Substitutions in a nanobody directed at the toxin RelE

The target is the bacterial addiction module toxin RelE: MKYKIEITEDVKTDLSWFKAQERKEILTGIKEQLLHEPMKETRNRKKLRDNSVAPWELRLGKYRIFYQVDNDIVTVVVISVGMKKHNILYIRGKEIKI

The starting binder is a nanobody of 115 residues: EVQLVESGGGLVQAGESLRLSCAASGSTSNILNMGWYRQPPGKQREGVAAIFPGGSTNYAESVKGRFAISKANAKNTVYLQMNSLRPEDTAVYYCKVLRIRRDYWGQGTQVTVSS

Predicted complex (target, then binder):
């Protein structure tokens, strides 16, 4: 089953903090990893405990993509995109604790 | 907490139209989408339409071209315009708000389409 991927205006803003090459890597990885079985835990897809960011995390190297799944309309909603630097998560240059 | 109140359901003839409304109240921040879901008699609940904060929409294939979702942001209200109704559209229709951690559901409104 193939999911529709919804990228919000907030995420477009998150992505603007990355270089064009990095944005392409992130978007490609989102399509490759989340089009199918976005709610199946794998090495790269993790269900998160309660937090202020999202219920799901996709790991693409240093990049972190936070998402929710509306399974009843077969849609992945990307909530935030950030990166890890020295084991600290940054979204739009701000340190975020999960 | 979010409370959702649906209205606009009823009995109609095939080919007619209905408009459903869903008013959201309470804590309405961090909404990822608002949408309509339906449970036909004896079947599993299924998605119908959703609208996202940026205005994009998503529809089930079975309703594309017949149903239209819209939102009145100032009223925290989402609408489902249902045109060219068919007997297979008969279901309890639920409004849902998806937030980051959980979803919230209305109590449902019955739509019955007679042939």
């Amino acid at each position: 089953m193939k999911y529709k991927i919804e990228i919000t205006e907030d995420v477009k803003t998150d992505l603007s903090w990355f270089k064009a090459q990095e944005r392409k890597e992130i978007l490609t990885g989102i399509k490759e990893q989340l089009l199918h079985e976005p709610m199946k835990e794998t090495r790269n897809r993790k269900k998160l405990r309660d937090n202020s960011v999202a219920p799901w995390e996709l790991r693409l190297g240093k990049y972190r993509i936070f998402y929710q799944v509306d399974n009843d309309i077969v849609t992945v909603v990307v909530i935030s995109v950030g990166m890890k630097k020295h084991n600290i998560l940054y979204i739009r240059g701000k340190e975020i604790k999960i | 907490e979010v409370q959702l109140v649906e209205s606009g359901g009823g009995l109609v003839q095939a080919g007619e139209s209905l408009r459903l409304s869903c008013a959201a109240s309470g804590s309405t921040s961090n909404i990822l989408n608002m949408g309509w879901y339906r449970q036909p008699p004896g079947k599993q609940r299924e998605g119908v339409a959703a609208i996202f904060p940026g205005g994009s929409t998503n529809y089930a294939e079975s309703v594309k071209g017949r149903f239209a979702i819209s939102k009145a942001n100032a009223k925290n209200t989402v609408y489902l315009q249902m045109n060219s109704l068919r007997p297979e559209d008969t279901a309890v229709y639920y409004c849902k708000v998806l937030r980051i951690r959980r979803d919230y559901w209305g109590q449902g409104t019955q739509v019955t389409v007679s042939s």

Residues are numbered sequentially along each chain, not by an antibody convention. All structures and binding outcomes here are computational estimates, and none has been measured.

The site on the target spans strand residues K4, E6, Q68, D70, T75, V77 and I79, together with loop residues I7, T8, L48 to P55, D72 and I73. At the start, the binder's N33, Y37 and K96 converge on target D70, while its framework residues R45 and G47 hold target D72. CDR2 lies over target K4, E6 and T75, and the binder's L32 and I100 meet target I79. Each mutant is built on the best design so far, the running best, and compared with it.

The first mutant is N33H, in CDR1, where the asparagine hydrogen bonds to target D70. Relative to the running best, N33H makes the nanobody a better predicted binder, and it is carried forward. The histidine keeps the hydrogen bond and also packs against D70, as binder Y37 now does, while some other packing shifts. The ring probably helps by adding contact surface without giving up a donor for the carboxylate.

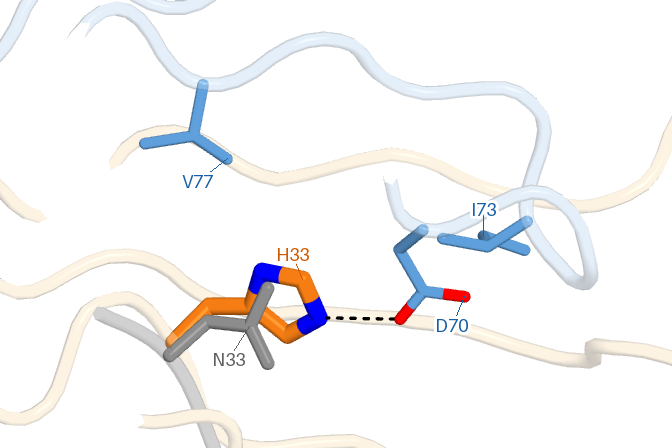
N33H is shown with target D70, I73 and V77, with the old side chain in gray, the new one in orange and target residues in blue. Dashes in these pictures mark polar contacts in a single prediction; some don't hold up in repeat predictions, and the text doesn't count them.

Next is R101T, in CDR3. In the running best, this arginine forms a salt bridge with target D50, packs against D50 and P55, and hydrogen bonds to the backbone of A54. The computed outcome is about flat for binding, so the arginine stays. Threonine only grazes target N51 and Q68. The arginine's contacts may be worth little here, perhaps because water competes for them.

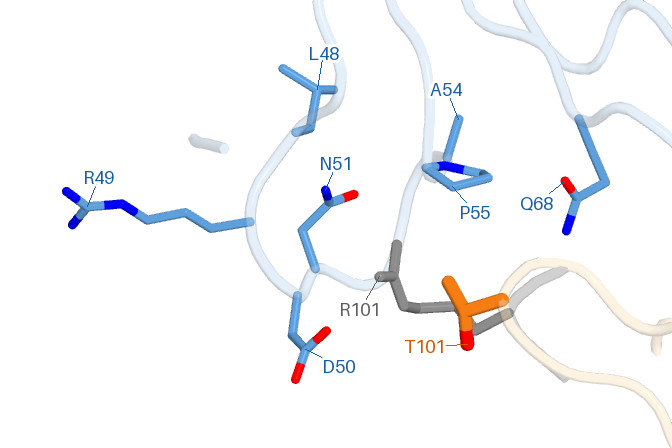
R101T is shown with the target loop around D50, A54 and P55.

R101G removes the same side chain altogether, along with its reach to target D50, A54 and P55. The mutant is predicted to be nearly indistinguishable from the running best and is not kept. The glycine backbone hydrogen bonds to target Q68, which may offset part of the loss.

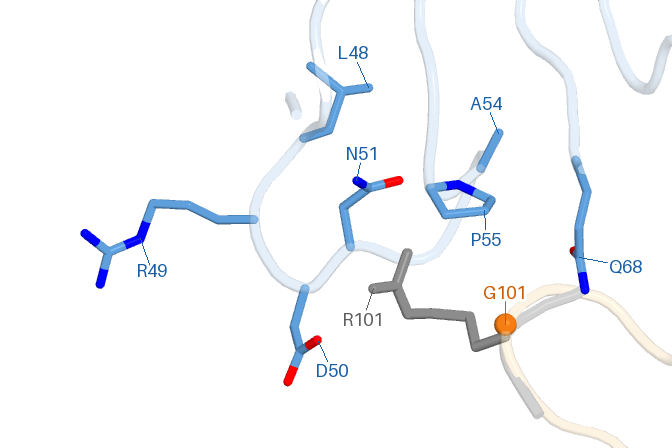
R101G is shown with target D50, N51, A54, P55 and Q68.

R101H puts a shorter, aromatic side chain in place of the arginine that pairs with target D50. Predicted affinity turns out essentially unchanged, and the running best stands. Histidine packs against target N51, A54 and P55 and hydrogen bonds to the N51 backbone, apparently trading one adequate set of loop contacts for another.

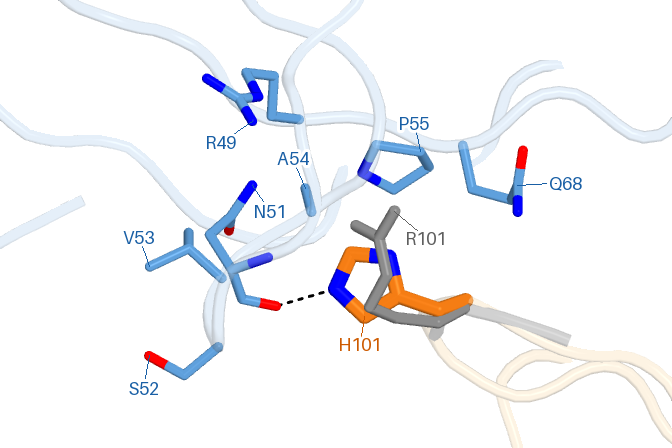
R101H is shown with target N51, A54, P55 and their neighbors.

R101K keeps the positive charge that faces target D50 but changes the group carrying it. The result is a roughly equivalent binder in the prediction, and arginine is again retained. Lysine makes no salt bridge and only brushes target N51 and S52. In this background, position 101 seems indifferent to both size and charge.

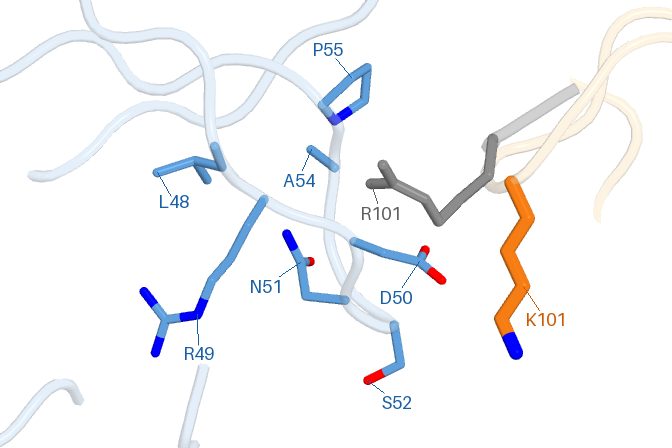
R101K is shown with target D50, N51 and S52.

F52H alters a CDR2 phenylalanine that packs against target E6 and T75. The computed effect on binding is strongly negative, and the substitution is dropped. The mutant cannot be placed reliably on the target, so its contacts are unknown. One plausible reading is that this position needs a nonpolar side chain, and a polar ring is costly to bury there.

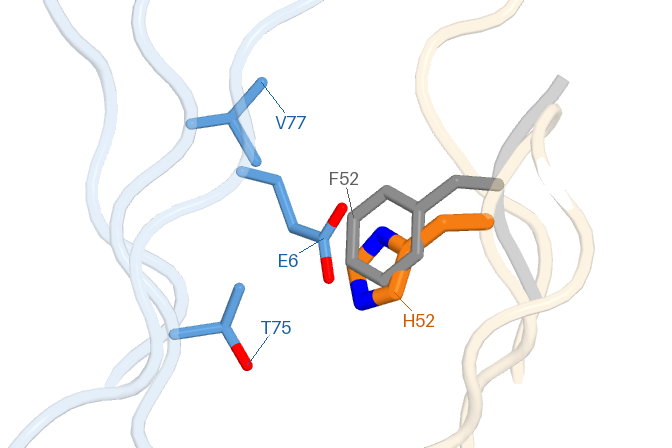
F52H is shown with target E6, T75 and V77.

L98Y enlarges a CDR3 leucine that makes only glancing contact with target Q68. This mutant is expected to bind far more loosely than the running best and is set aside. Tyrosine does pack against Q68, but binder L32 loses target V77, binder Y37 no longer packs on target D70, and the salt bridge from binder R45 to target D72 disappears. The larger ring probably nudges the binder out of position, so a local gain costs contacts across the interface.

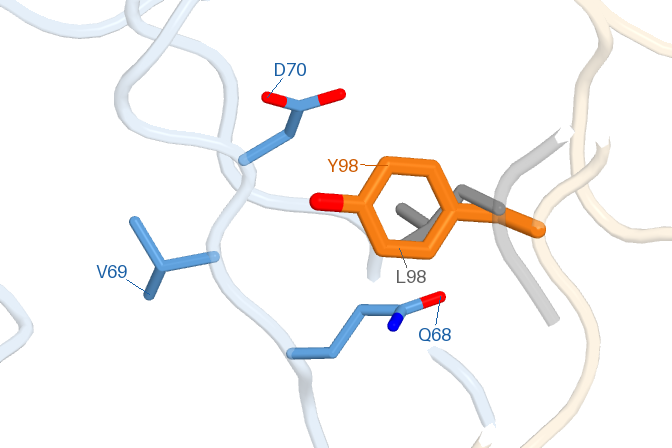
L98Y is shown with target Q68, V69 and D70.

L32Q replaces the CDR1 leucine that rests on target V77 and I79. Predicted affinity turns out much lower, so leucine remains. Glutamine sits near target T8, Q68, V77 and I79 without packing well against any, and binder A50 and R101 also lose packing. An amide is likely a poor partner for this hydrophobic patch, which offers nothing to replace the water it must shed.

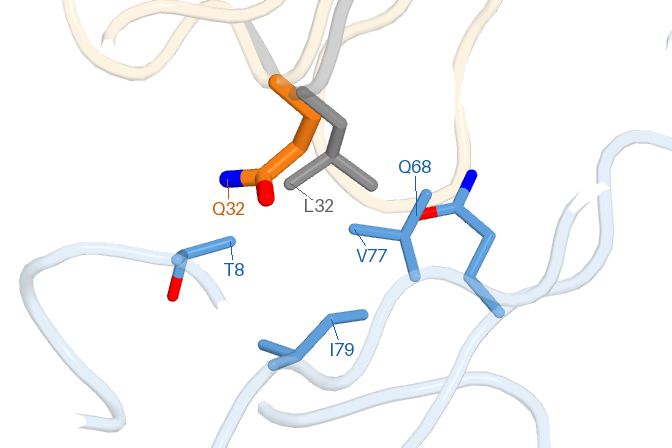
L32Q is shown with target T8, Q68, V77 and I79.

The next mutant combines N58H with R101G. In CDR2, N58 packs against target K4 and hydrogen bonds to T75 and the I73 backbone, while binder R101 holds the target loop around D50. Together the substitutions make a poorer predicted binder, and neither is kept. H58 still touches K4 but trades the asparagine's hydrogen bonds for one to target E6, and binder T57 loses a backbone hydrogen bond to K4. G101 again bonds to target Q68. Since R101G alone was neutral in this background, N58H is the likelier cause.

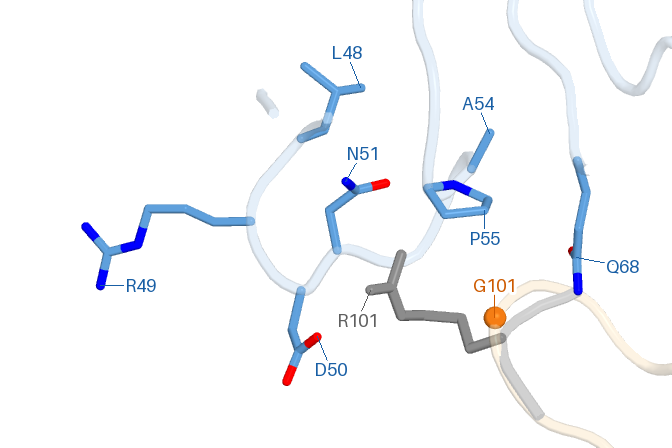
The R101G substitution of this mutant is shown with target D50, A54, P55 and Q68.

Another pair is F52I with R99G. The phenylalanine packs on target E6 and T75, and the CDR3 arginine scarcely reaches target Q68. The computed outcome is positive for binding, and both substitutions join N33H in the running best. I52 packs only on E6, and G99 remains marginal. Binder L98 regains target D70, but binder L32 loses V77, and binder A50 and N58 lose I73. These contacts do not explain the gain, and neither substitution can be credited alone. Position 52 evidently need not be aromatic.

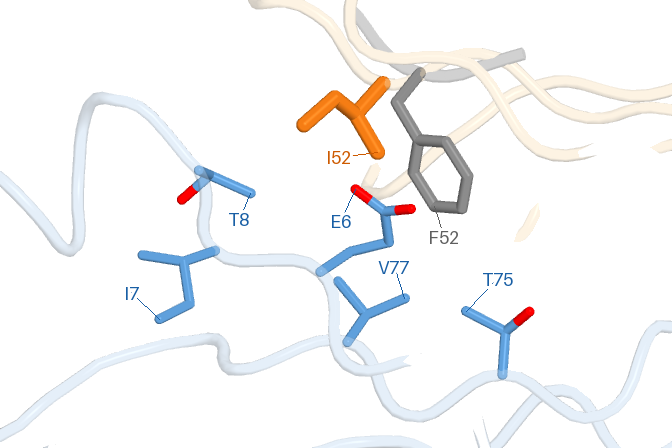
The F52I substitution is shown with target E6, T75 and V77.

L32R is then paired with G54N. The leucine now packs against target Q68 and I79, whereas the CDR2 glycine has no consistent contact. Binding is predicted to be far looser, and the pair is discarded. No dependable complex emerges. A charge on the hydrophobic patch would be unfavorable, in keeping with L32Q, but G54N may also contribute.

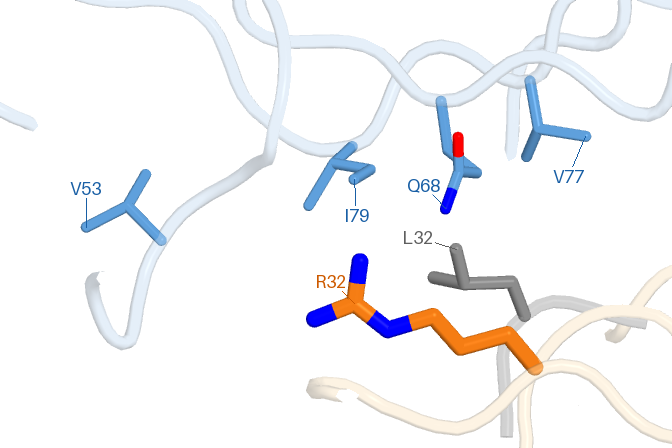
L32R, laid onto the earlier design's pose, is shown with target V53, Q68, V77 and I79.

G54H with N58Q changes that same glycine and lengthens the asparagine that meets target K4 and T75. Predicted affinity falls sharply, and the running best is unchanged. The binding mode is too uncertain to read. A longer amide might miss T75, or the CDR2 turn might need glycine's backbone freedom; this mutant cannot separate the two.

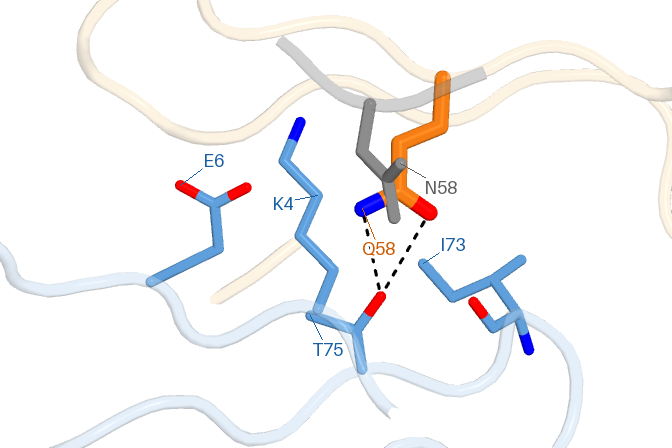
The N58Q substitution is shown with target K4, E6, I73 and T75.

R101G now returns in the background containing I52 and G99, where the arginine forms a salt bridge with target D50. It makes a much poorer predicted binder, with no settled position on the target, and is rejected. The same substitution was neutral earlier, so tolerance depends on context. Perhaps glycines at both 99 and 101 leave CDR3 too flexible, or the arginine matters more once the other contacts have shifted.

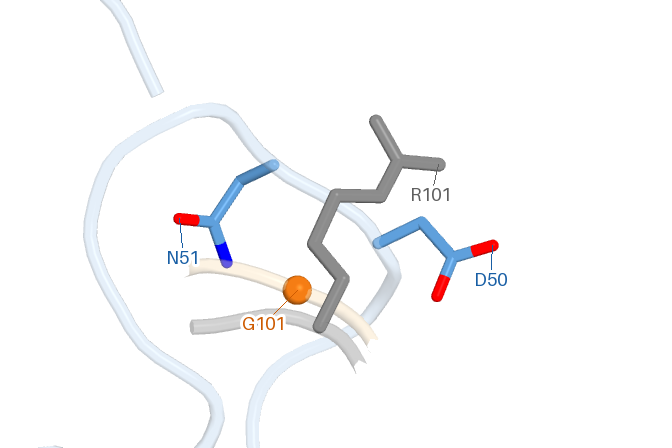
R101G is shown with target D50 and N51.

N58L swaps the amide that packs on target K4 and hydrogen bonds to T75 for a hydrocarbon of similar size. The computed outcome is strongly negative for binding, so asparagine stays. No trustworthy arrangement is found. Leucine cannot make the bond to T75, and its loss would fit the result with histidine as well.

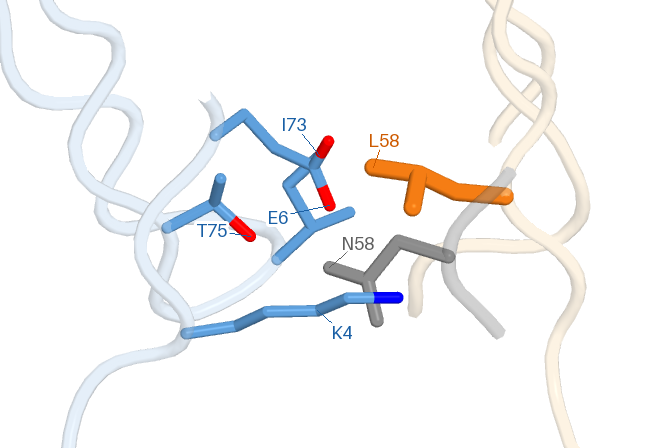
N58L is shown with target K4, E6, I73 and T75.

H33G removes the ring that packs against and hydrogen bonds to target D70. The mutant is expected to bind much more weakly and is not retained. Its placement is unresolved, but glycine can supply neither side-chain interaction, which supports the idea that position 33 helps anchor the binder at D70.

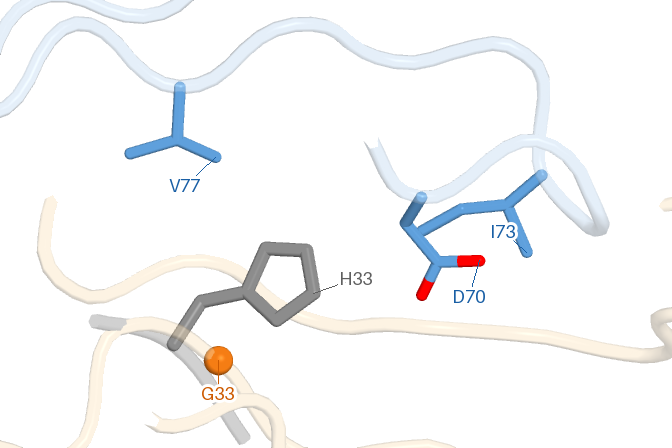
H33G is shown with target D70, I73 and V77.

G99K restores a long, basic side chain where the glycine only skims target Q68. Predicted affinity turns out higher, and the substitution is carried forward. The backbone of K99 hydrogen bonds to Q68. Binder L32 regains target V77, H33 packs on target E6 and I100 on target I79, although binder L32 and L98 lose Q68 and L98 also loses D70. The lysine side chain has no evident partner, so the benefit probably comes through the conformation of CDR3.

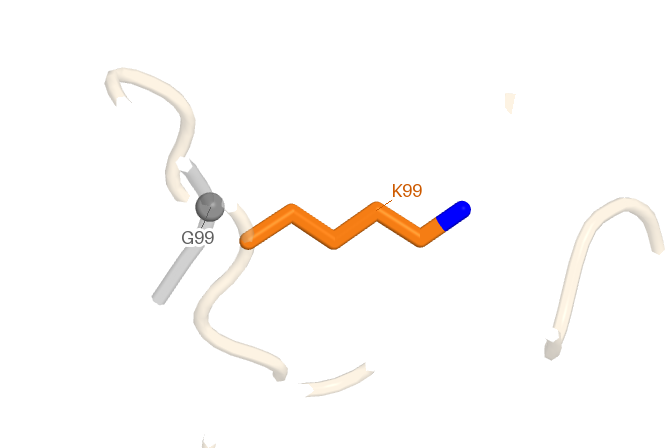
G99K is shown alone, as no target residue is close enough to be drawn.

The best design overall carries N33H, F52I and R99K. It has a confidently modelled interface and is predicted to bind far better than the start.

Its sequence is: EVQLVESGGGLVQAGESLRLSCAASGSTSNILHMGWYRQPPGKQREGVAAIIPGGSTNYAESVKGRFAISKANAKNTVYLQMNSLRPEDTAVYYCKVLKIRRDYWGQGTQVTVSS

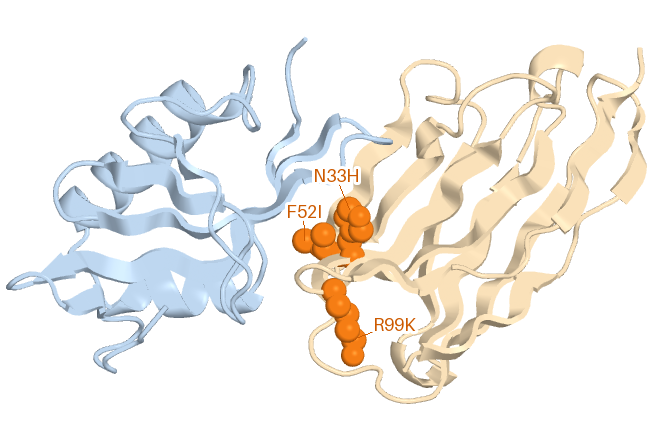
The final complex is shown with the target in pale blue, the binder in pale orange and the side chains that differ from the start as orange spheres.

For this target, the predictions favor a binder that surrounds the acidic residues with complementary groups. Binder H33, Y37 and K96 engage target D70, with H33 also bonding to E6, while binder R45 and the G47 backbone hold target D72. Of these positions only 33 was varied, and histidine does best there. Target V77 and I79 call for nonpolar partners, supplied by binder L32 and I100. Binder position 52 suits a hydrophobic side chain against target E6, and position 58 favors asparagine, which bonds to target T75. In CDR3, lysine is preferred to glycine at 99, and arginine is the safest choice at 101, where in the final design it bonds to the target backbone at L48, N51 and A54.

The predictions argue against polar or charged residues at 32, histidine at 52, replacing N58, a bulky ring at 98, and glycine at 33 or at both 99 and 101. G54 is best left alone, though it was only changed alongside other residues.